Side-chain replacements in a minibinder against a Myxococcota serine protease

A loop tyrosine, surrounded by binder side chains, was the most distinctive residue of the site on this serine protease from Myxococcota. The binder was a three-helix protein of 68 residues. All structures and outcomes here were computed, with effects on binding judged from modelled complexes rather than measured.

Target sequence: MPVTVDNSGDIETFCQNSPVSVGDPIRLVFRAYEEATAPFNVRIRSPGGKVIFERVLRELPTGQPQSAPAVEFSASAAGEYRLEIKQLYGKQRGEAVLHVRLS

Starting design: MPLSPLQQELMRLLDEYQQALERRRRSGKSSREEARELRRRIFEALEQLPDEELERLRRLFWEEEESQ

Structure prediction before any mutation:
Amino acid sequence: MPVTVDNSGDIETFCQNSPVSVGDPIRLVFRAYEEATAPFNVRIRSPGGKVIFERVLRELPTGQPQSAPAVEFSASAAGEYRLEIKQLYGKQRGEAVLHVRLS
Amino acid sequence: MPLSPLQQELMRLLDEYQQALERRRRSGKSSREEARELRRRIFEALEQLPDEELERLRRLFWEEEESQ
């Protein structure tokens, strides 16, 4: 299940496990400017527009090239998933479109 | 609803951090030690904060997105 990511804004989203194996969640990590501090909110909408994931993150990986995934979620359908990530107290934010294909 | 002592401390630290960043940007002089210490204290406060209290802060800051 190929997953590609189109980023905009200050905070970038990356998929760690593309192509995603059948039965596995999509695993995401984020990169913000060094001065950005937690906490952050992440919201993911399905291709139909429904919020399917929302969580406050108490930290983001910093200074490490590979880290544990910050977010895992399961895609039930192919299409465009829309992700928003924002600092709760600060101005840094990011948007990403996750293109999930059946292959 | 009043904030808990941990929520108040976290908010104070976040505000101090933003002020420290603003001073560094304006002067160009380093307060890297100050910013690093504030980040450490913010992380420690976040680790101690219960999930319900953190969720309440999220709702306060994201209220404009929920008022459609």

That tyrosine, target Tyr89, lay against the binder's first helix and Phe61 of its third. The second helix covered target Ala38 and Pro39, and the stretch from binder Leu46 to Leu54 held target Arg58. The third helix crossed strands bearing target Asn41, Glu54, Val56 and Lys86. Each variant was made from, and compared with, the best design so far, called the working design.

1. Y17L, L21K and P50Y came out far behind in the prediction. Binder Tyr17 had hydrogen-bonded to the backbone of target Glu35, which Leu21 also touched, while Pro50 in the binder's loop only grazed target Arg58. The variant could not be placed reliably. Losing the tyrosine's bond may have mattered, but the replacements could not be separated.

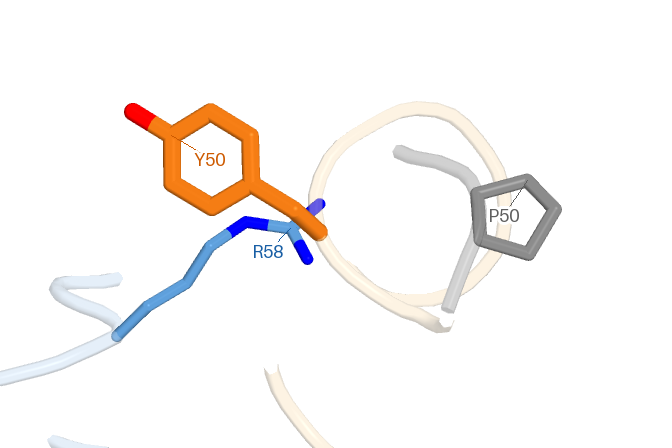
P50Y overlaid on the earlier pose near target Arg58, with the old side chain gray, the new one orange and target residues blue. Throughout, dashed lines are the polar contacts of just the one model drawn; the discussion ignores those that don't recur across predictions.

2. I42E, L49A and E55R were strongly disfavored by the calculation. Binder Ile42 had brushed target Thr37 and Ala38, and binder Glu55 had brushed target Val56. Binder Leu49 had bonded to target Arg58 through its backbone, which alanine could also do, so its side chain may have supported the loop. No dependable complex emerged to test this.

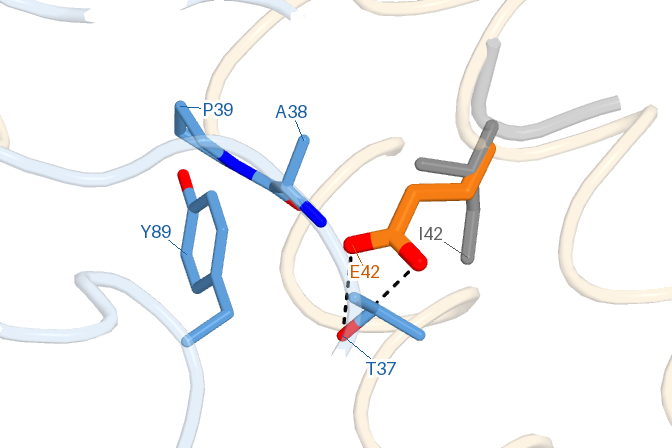
I42E beside target Thr37, Ala38, Pro39 and Tyr89.

3. L14F with R58K was predicted to diminish binding. Binder Phe14 touched target Pro39 and Tyr89 as leucine had, but binder Asp15 stopped packing against Tyr89. Binder Lys58 kept the salt bridge to target Glu54 and reached target Leu88. The larger ring may have crowded the first helix, although neither replacement was tested alone.

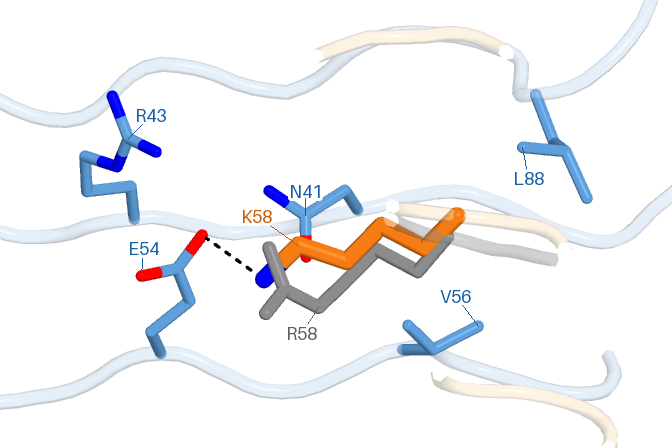
R58K among target Asn41, Arg43, Glu54, Val56 and Leu88.

4. With D15E, R39M and P50L, the modelled interface deteriorated sharply. Binder Asp15 had hydrogen-bonded to target Tyr89, whereas binder Arg39 and Pro50 scarcely reached the target. Glutamate keeps the charge but holds it farther out. With the binding mode unresolved, the contacts did not explain so large a loss.

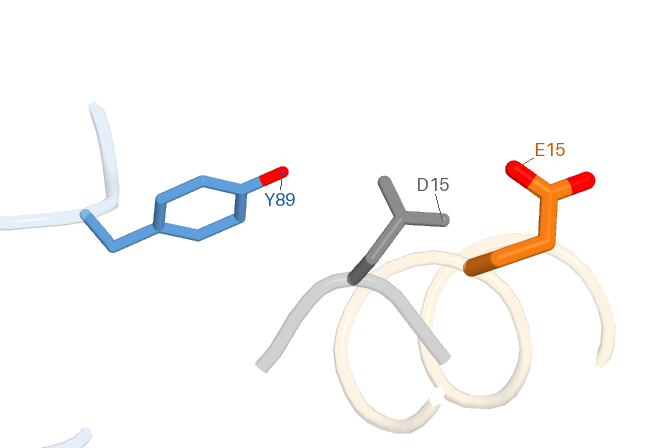
D15E superimposed on the earlier pose beside target Tyr89.

5. L54Y and F61D were predicted to impair binding severely. Binder Leu54 had nestled among target Pro39, Val56 and Arg58, and binder Phe61 had covered target Leu88 and Tyr89. The variant found no convincing position. Tyrosine was plausibly too large for the first spot, and aspartate would be costly to bury in the second.

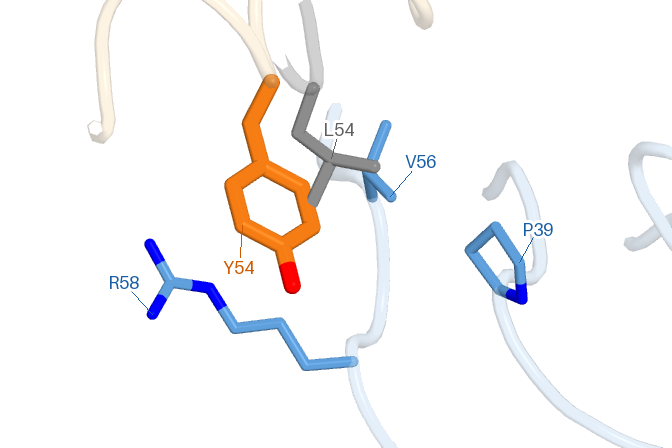
L54Y among target Pro39, Val56 and Arg58.

6. Q18M, R39M and P50F fell far behind in the prediction. Binder Gln18 had rested on target Tyr89, the other two positions were peripheral, and the new contacts could not be trusted. Every variant so far with a large hydrophobic residue replacing Pro50 had fared this way, suggesting that the binder's loop tolerated such residues poorly.

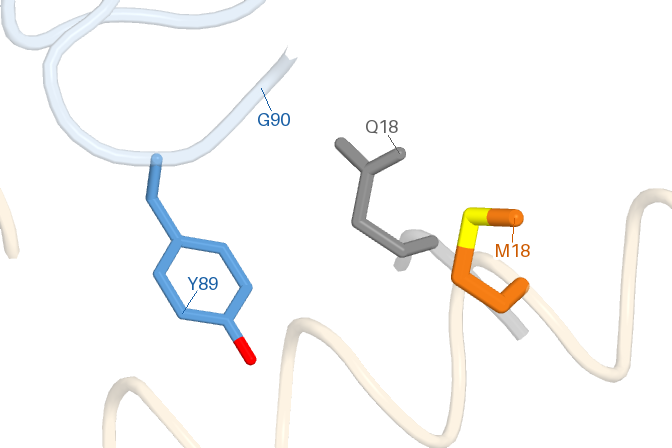
Q18M overlaid on the earlier pose near target Tyr89 and Gly90.

7. The calculation heavily disfavored I42K, F43W and L46Y. On the second helix, Phe43 had leaned on target Glu59, while Leu46 had covered target Ala38 and Pro39 and bonded through its backbone to target Arg58. No reliable arrangement remained. Larger rings and a new charge may have kept this helix from approaching the target loops.

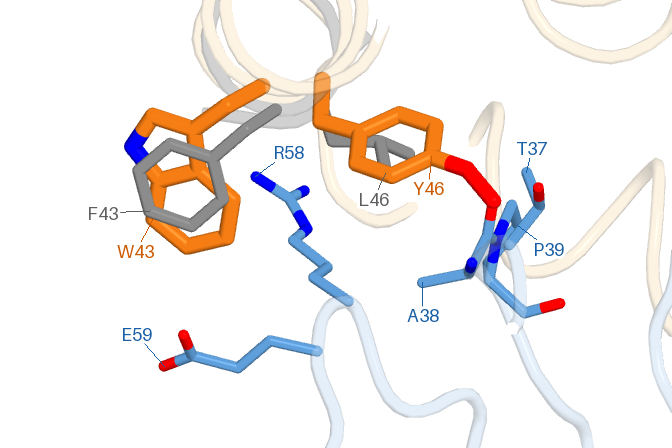
L46Y and F43W with target Thr37, Ala38, Pro39, Arg58 and Glu59.

8. L46Y, D51Y and E55K were predicted to diminish binding greatly. Binder Asp51 had formed a salt bridge with target Arg58, which tyrosine cannot reproduce, and replacing Glu55 made the same region more positive. Placement was again uncertain. Lost charge pairing or excess bulk at binder position 46 could each account for the result.

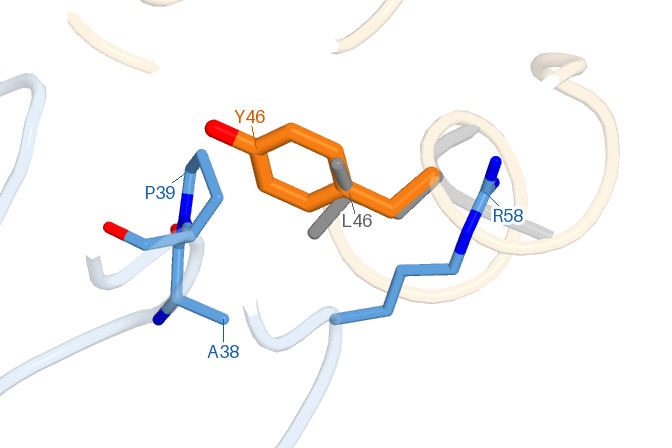
L46Y superimposed on the earlier pose by target Ala38, Pro39 and Arg58.

9. M11I, L14A and E65K came out behind in the prediction. Binder Ile11 and Ala14 still touched target Tyr89, but alanine fell short of target Pro39, and Lys65 lost the salt bridge to target Lys86. Binder Asp15 and Gln18 also left Tyr89. New contacts from binder Leu10 and Arg39 apparently did not compensate. With variant 3, this suggested that leucine's size suited position 14.

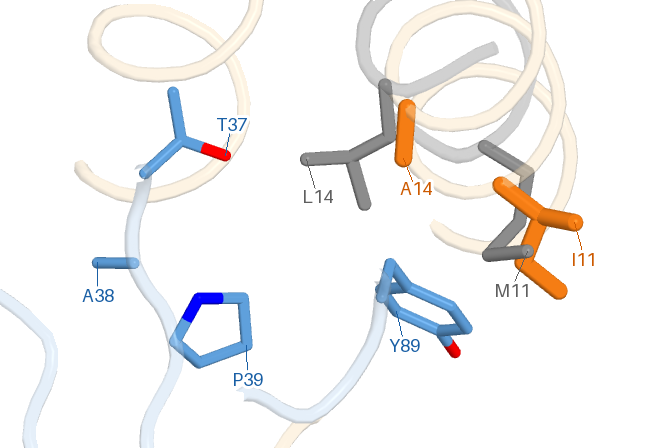
L14A and M11I near target Thr37, Ala38, Pro39 and Tyr89.

10. R58K with E64M was predicted to boost binding. Binder Lys58 kept the salt bridge to target Glu54, gained a hydrogen bond to target Asn41 and touched target Leu88. Its charge no longer sat close to target Arg43, probably easing repulsion. Binder Leu46 gained packing against target Arg58, while Met11 left target Tyr89. Binder Met64 made no consistent contact, so lysine was the likelier contributor, though in variant 3 it had neither made that hydrogen bond nor escaped Arg43. Both replacements entered the working design.

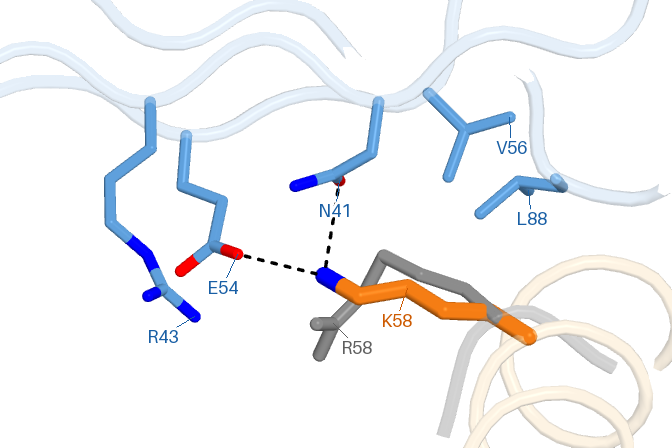
R58K with target Asn41, Arg43, Glu54, Val56 and Leu88.

11. With D15P, Y17F and F61L, the modelled interface improved. Binder Pro15 lay against target Tyr89 without aspartate's hydrogen bond. Binder Phe17 gave up the bond to target Glu35 and settled on target Ala36 and Thr37, while Leu61 retained only target Leu88. Binder Arg24 gained a salt bridge to Glu35 and Ile42 met Thr37, although binder Leu54 and Lys58 lost some packing. A better fit along this target loop may have outweighed the losses, and neither hydrogen bond appeared essential. All three replacements were carried forward, their separate contributions unknown.

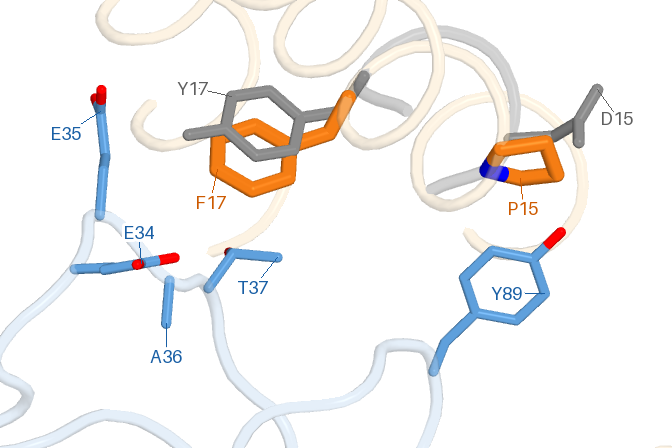
Y17F and D15P with target Glu34, Glu35, Ala36, Thr37 and Tyr89.

12. D51R and L61I came out far behind the new working design in the prediction. Arginine put a positive charge where binder Asp51 had paired with target Arg58, and isoleucine altered the shape facing target Leu88. There was no trustworthy complex to inspect, but repulsion seemed the likelier cause, consistent with the removal of Asp51 in variant 8.

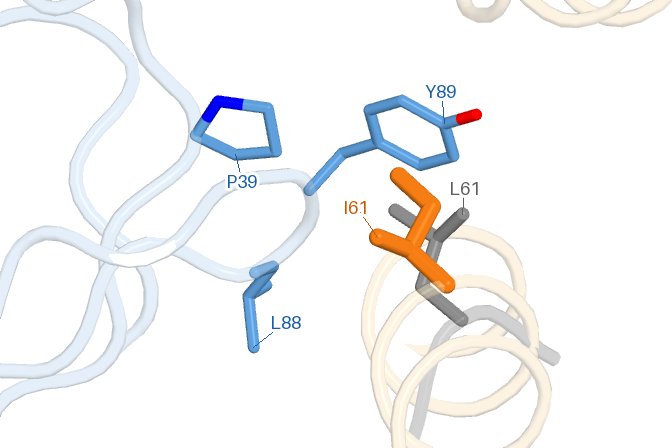
L61I overlaid on the earlier pose near target Pro39, Leu88 and Tyr89.

13. R39K, E47R and E65K left predicted binding essentially unchanged. Binder Arg39 by now formed a salt bridge with target Glu35; lysine exchanged it for hydrogen bonds to target Thr62 and the Ala36 backbone. Binder Lys65 traded the salt bridge with target Lys86 for packing on Lys86 and Leu88 and bonds to the target backbone at Gln87 and Gly90. Binder position 47 remained marginal. Gains and losses seemingly cancelled, and the variant was not kept.

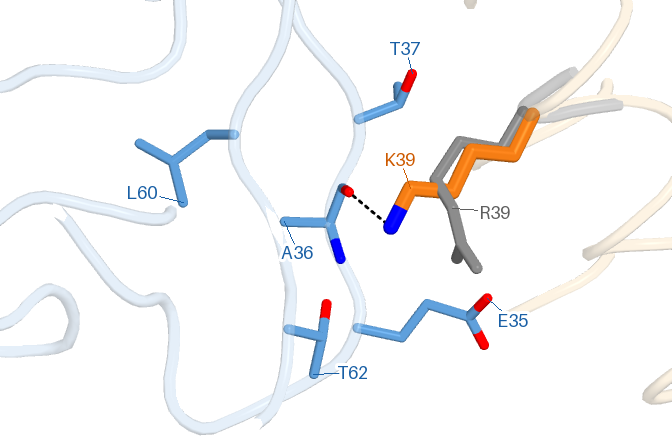
R39K among target Glu35, Ala36, Thr37, Leu60 and Thr62.

14. S27G with R39K was strongly disfavored by the calculation. Binder Lys39 kept the salt bridge to target Glu35 but lost arginine's packing there and on target Thr37. Binder Phe17 left target Ala36 and Ile42 left Thr37, though Leu61 reached target Tyr89. Binder position 27 had no stable contact either way. Because R39K had been tolerated in variant 13, glycine may have loosened the first helix, or that variant's other replacements may have masked a cost.

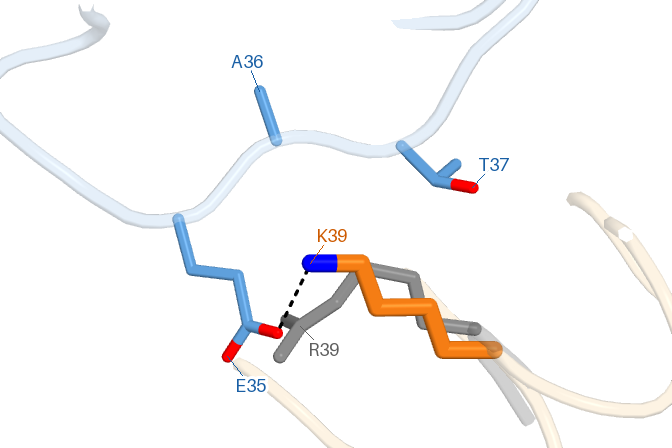
R39K beside target Glu35, Ala36 and Thr37.

15. L21V, P50D and W62Q were predicted to impair binding. Binder Val21 still touched target Glu35, and Asp50 grazed target Arg58 as proline had. Binder Trp62, however, had spanned target Asn41, Lys86 and Leu88, whereas glutamine hardly reached Leu88. Losing the broad ring across these strands was the most plausible explanation.

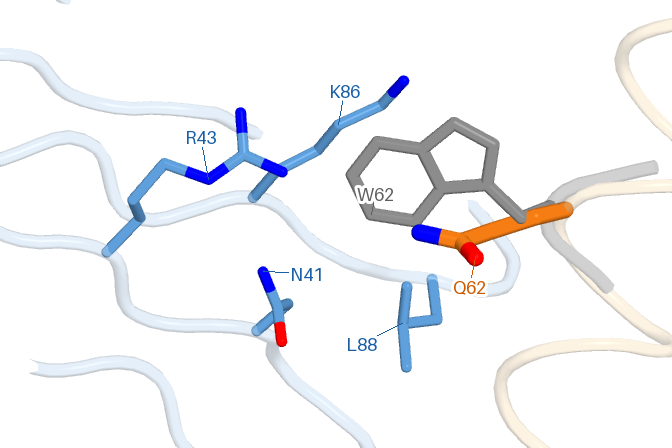
W62Q with target Asn41, Arg43, Lys86 and Leu88.

16. With L21Y and L49W, the modelled interface deteriorated badly. Binder Leu21 had rested against target Glu35, and the Leu49 backbone had bonded to target Arg58. The variant could not be positioned with confidence. Since alanine at binder position 49 had also accompanied a large loss, the loop may need a side chain of leucine's size, although crowding by Tyr21 remained possible.

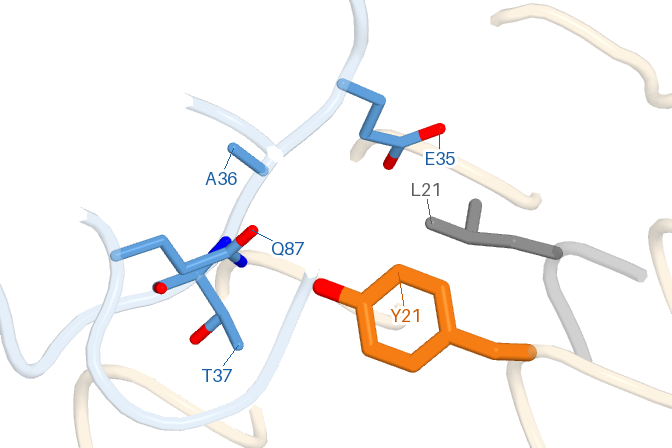
L21Y superimposed on the earlier pose near target Glu35, Ala36, Thr37 and Gln87.

The best design overall was variant 11, carrying D15P, Y17F, R58K, F61L and E64M. It came out far ahead of the starting design in the prediction, and its interface was modelled with confidence.

Final design: MPLSPLQQELMRLLPEFQQALERRRRSGKSSREEARELRRRIFEALEQLPDEELERLKRLLWEMEESQ

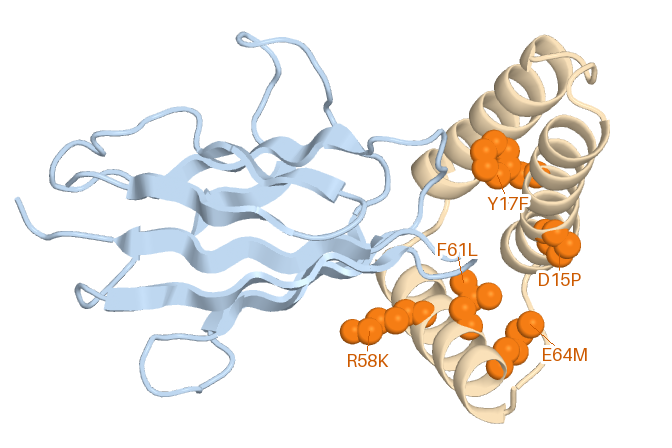
The final complex, with the target pale blue, the binder pale orange and side chains that differ from the start as orange spheres.

The predictions favored closely fitting nonpolar side chains over the target's loops: binder Leu14 against target Pro39 and Tyr89, Phe17 on target Ala36 and Thr37, and Leu46 over target Ala38 and Pro39. Binder Pro15 and Gln18 completed the cover of Tyr89. Along the third helix they favored Leu54 on target Val56, Leu61 on target Leu88 and the broad ring of Trp62 across the strands. Complementary charges bordered this surface, with binder Asp51 facing target Arg58, binder Lys58 facing target Glu54, and binder Arg24 and Arg39 facing target Glu35. Binder Glu65 paired with target Lys86, though lysine was tolerated there in one combination.

Because replacements always came in groups, the cautions are inferences. The predictions argued against removing the acid at binder position 51, resizing the leucines at 14 and 49, putting tyrosine at 46 or 54, introducing charge at 42 or an acid at 61, and shrinking Trp62. They also favored keeping large hydrophobic residues out of position 50, in the binder loop whose backbone helped hold target Arg58.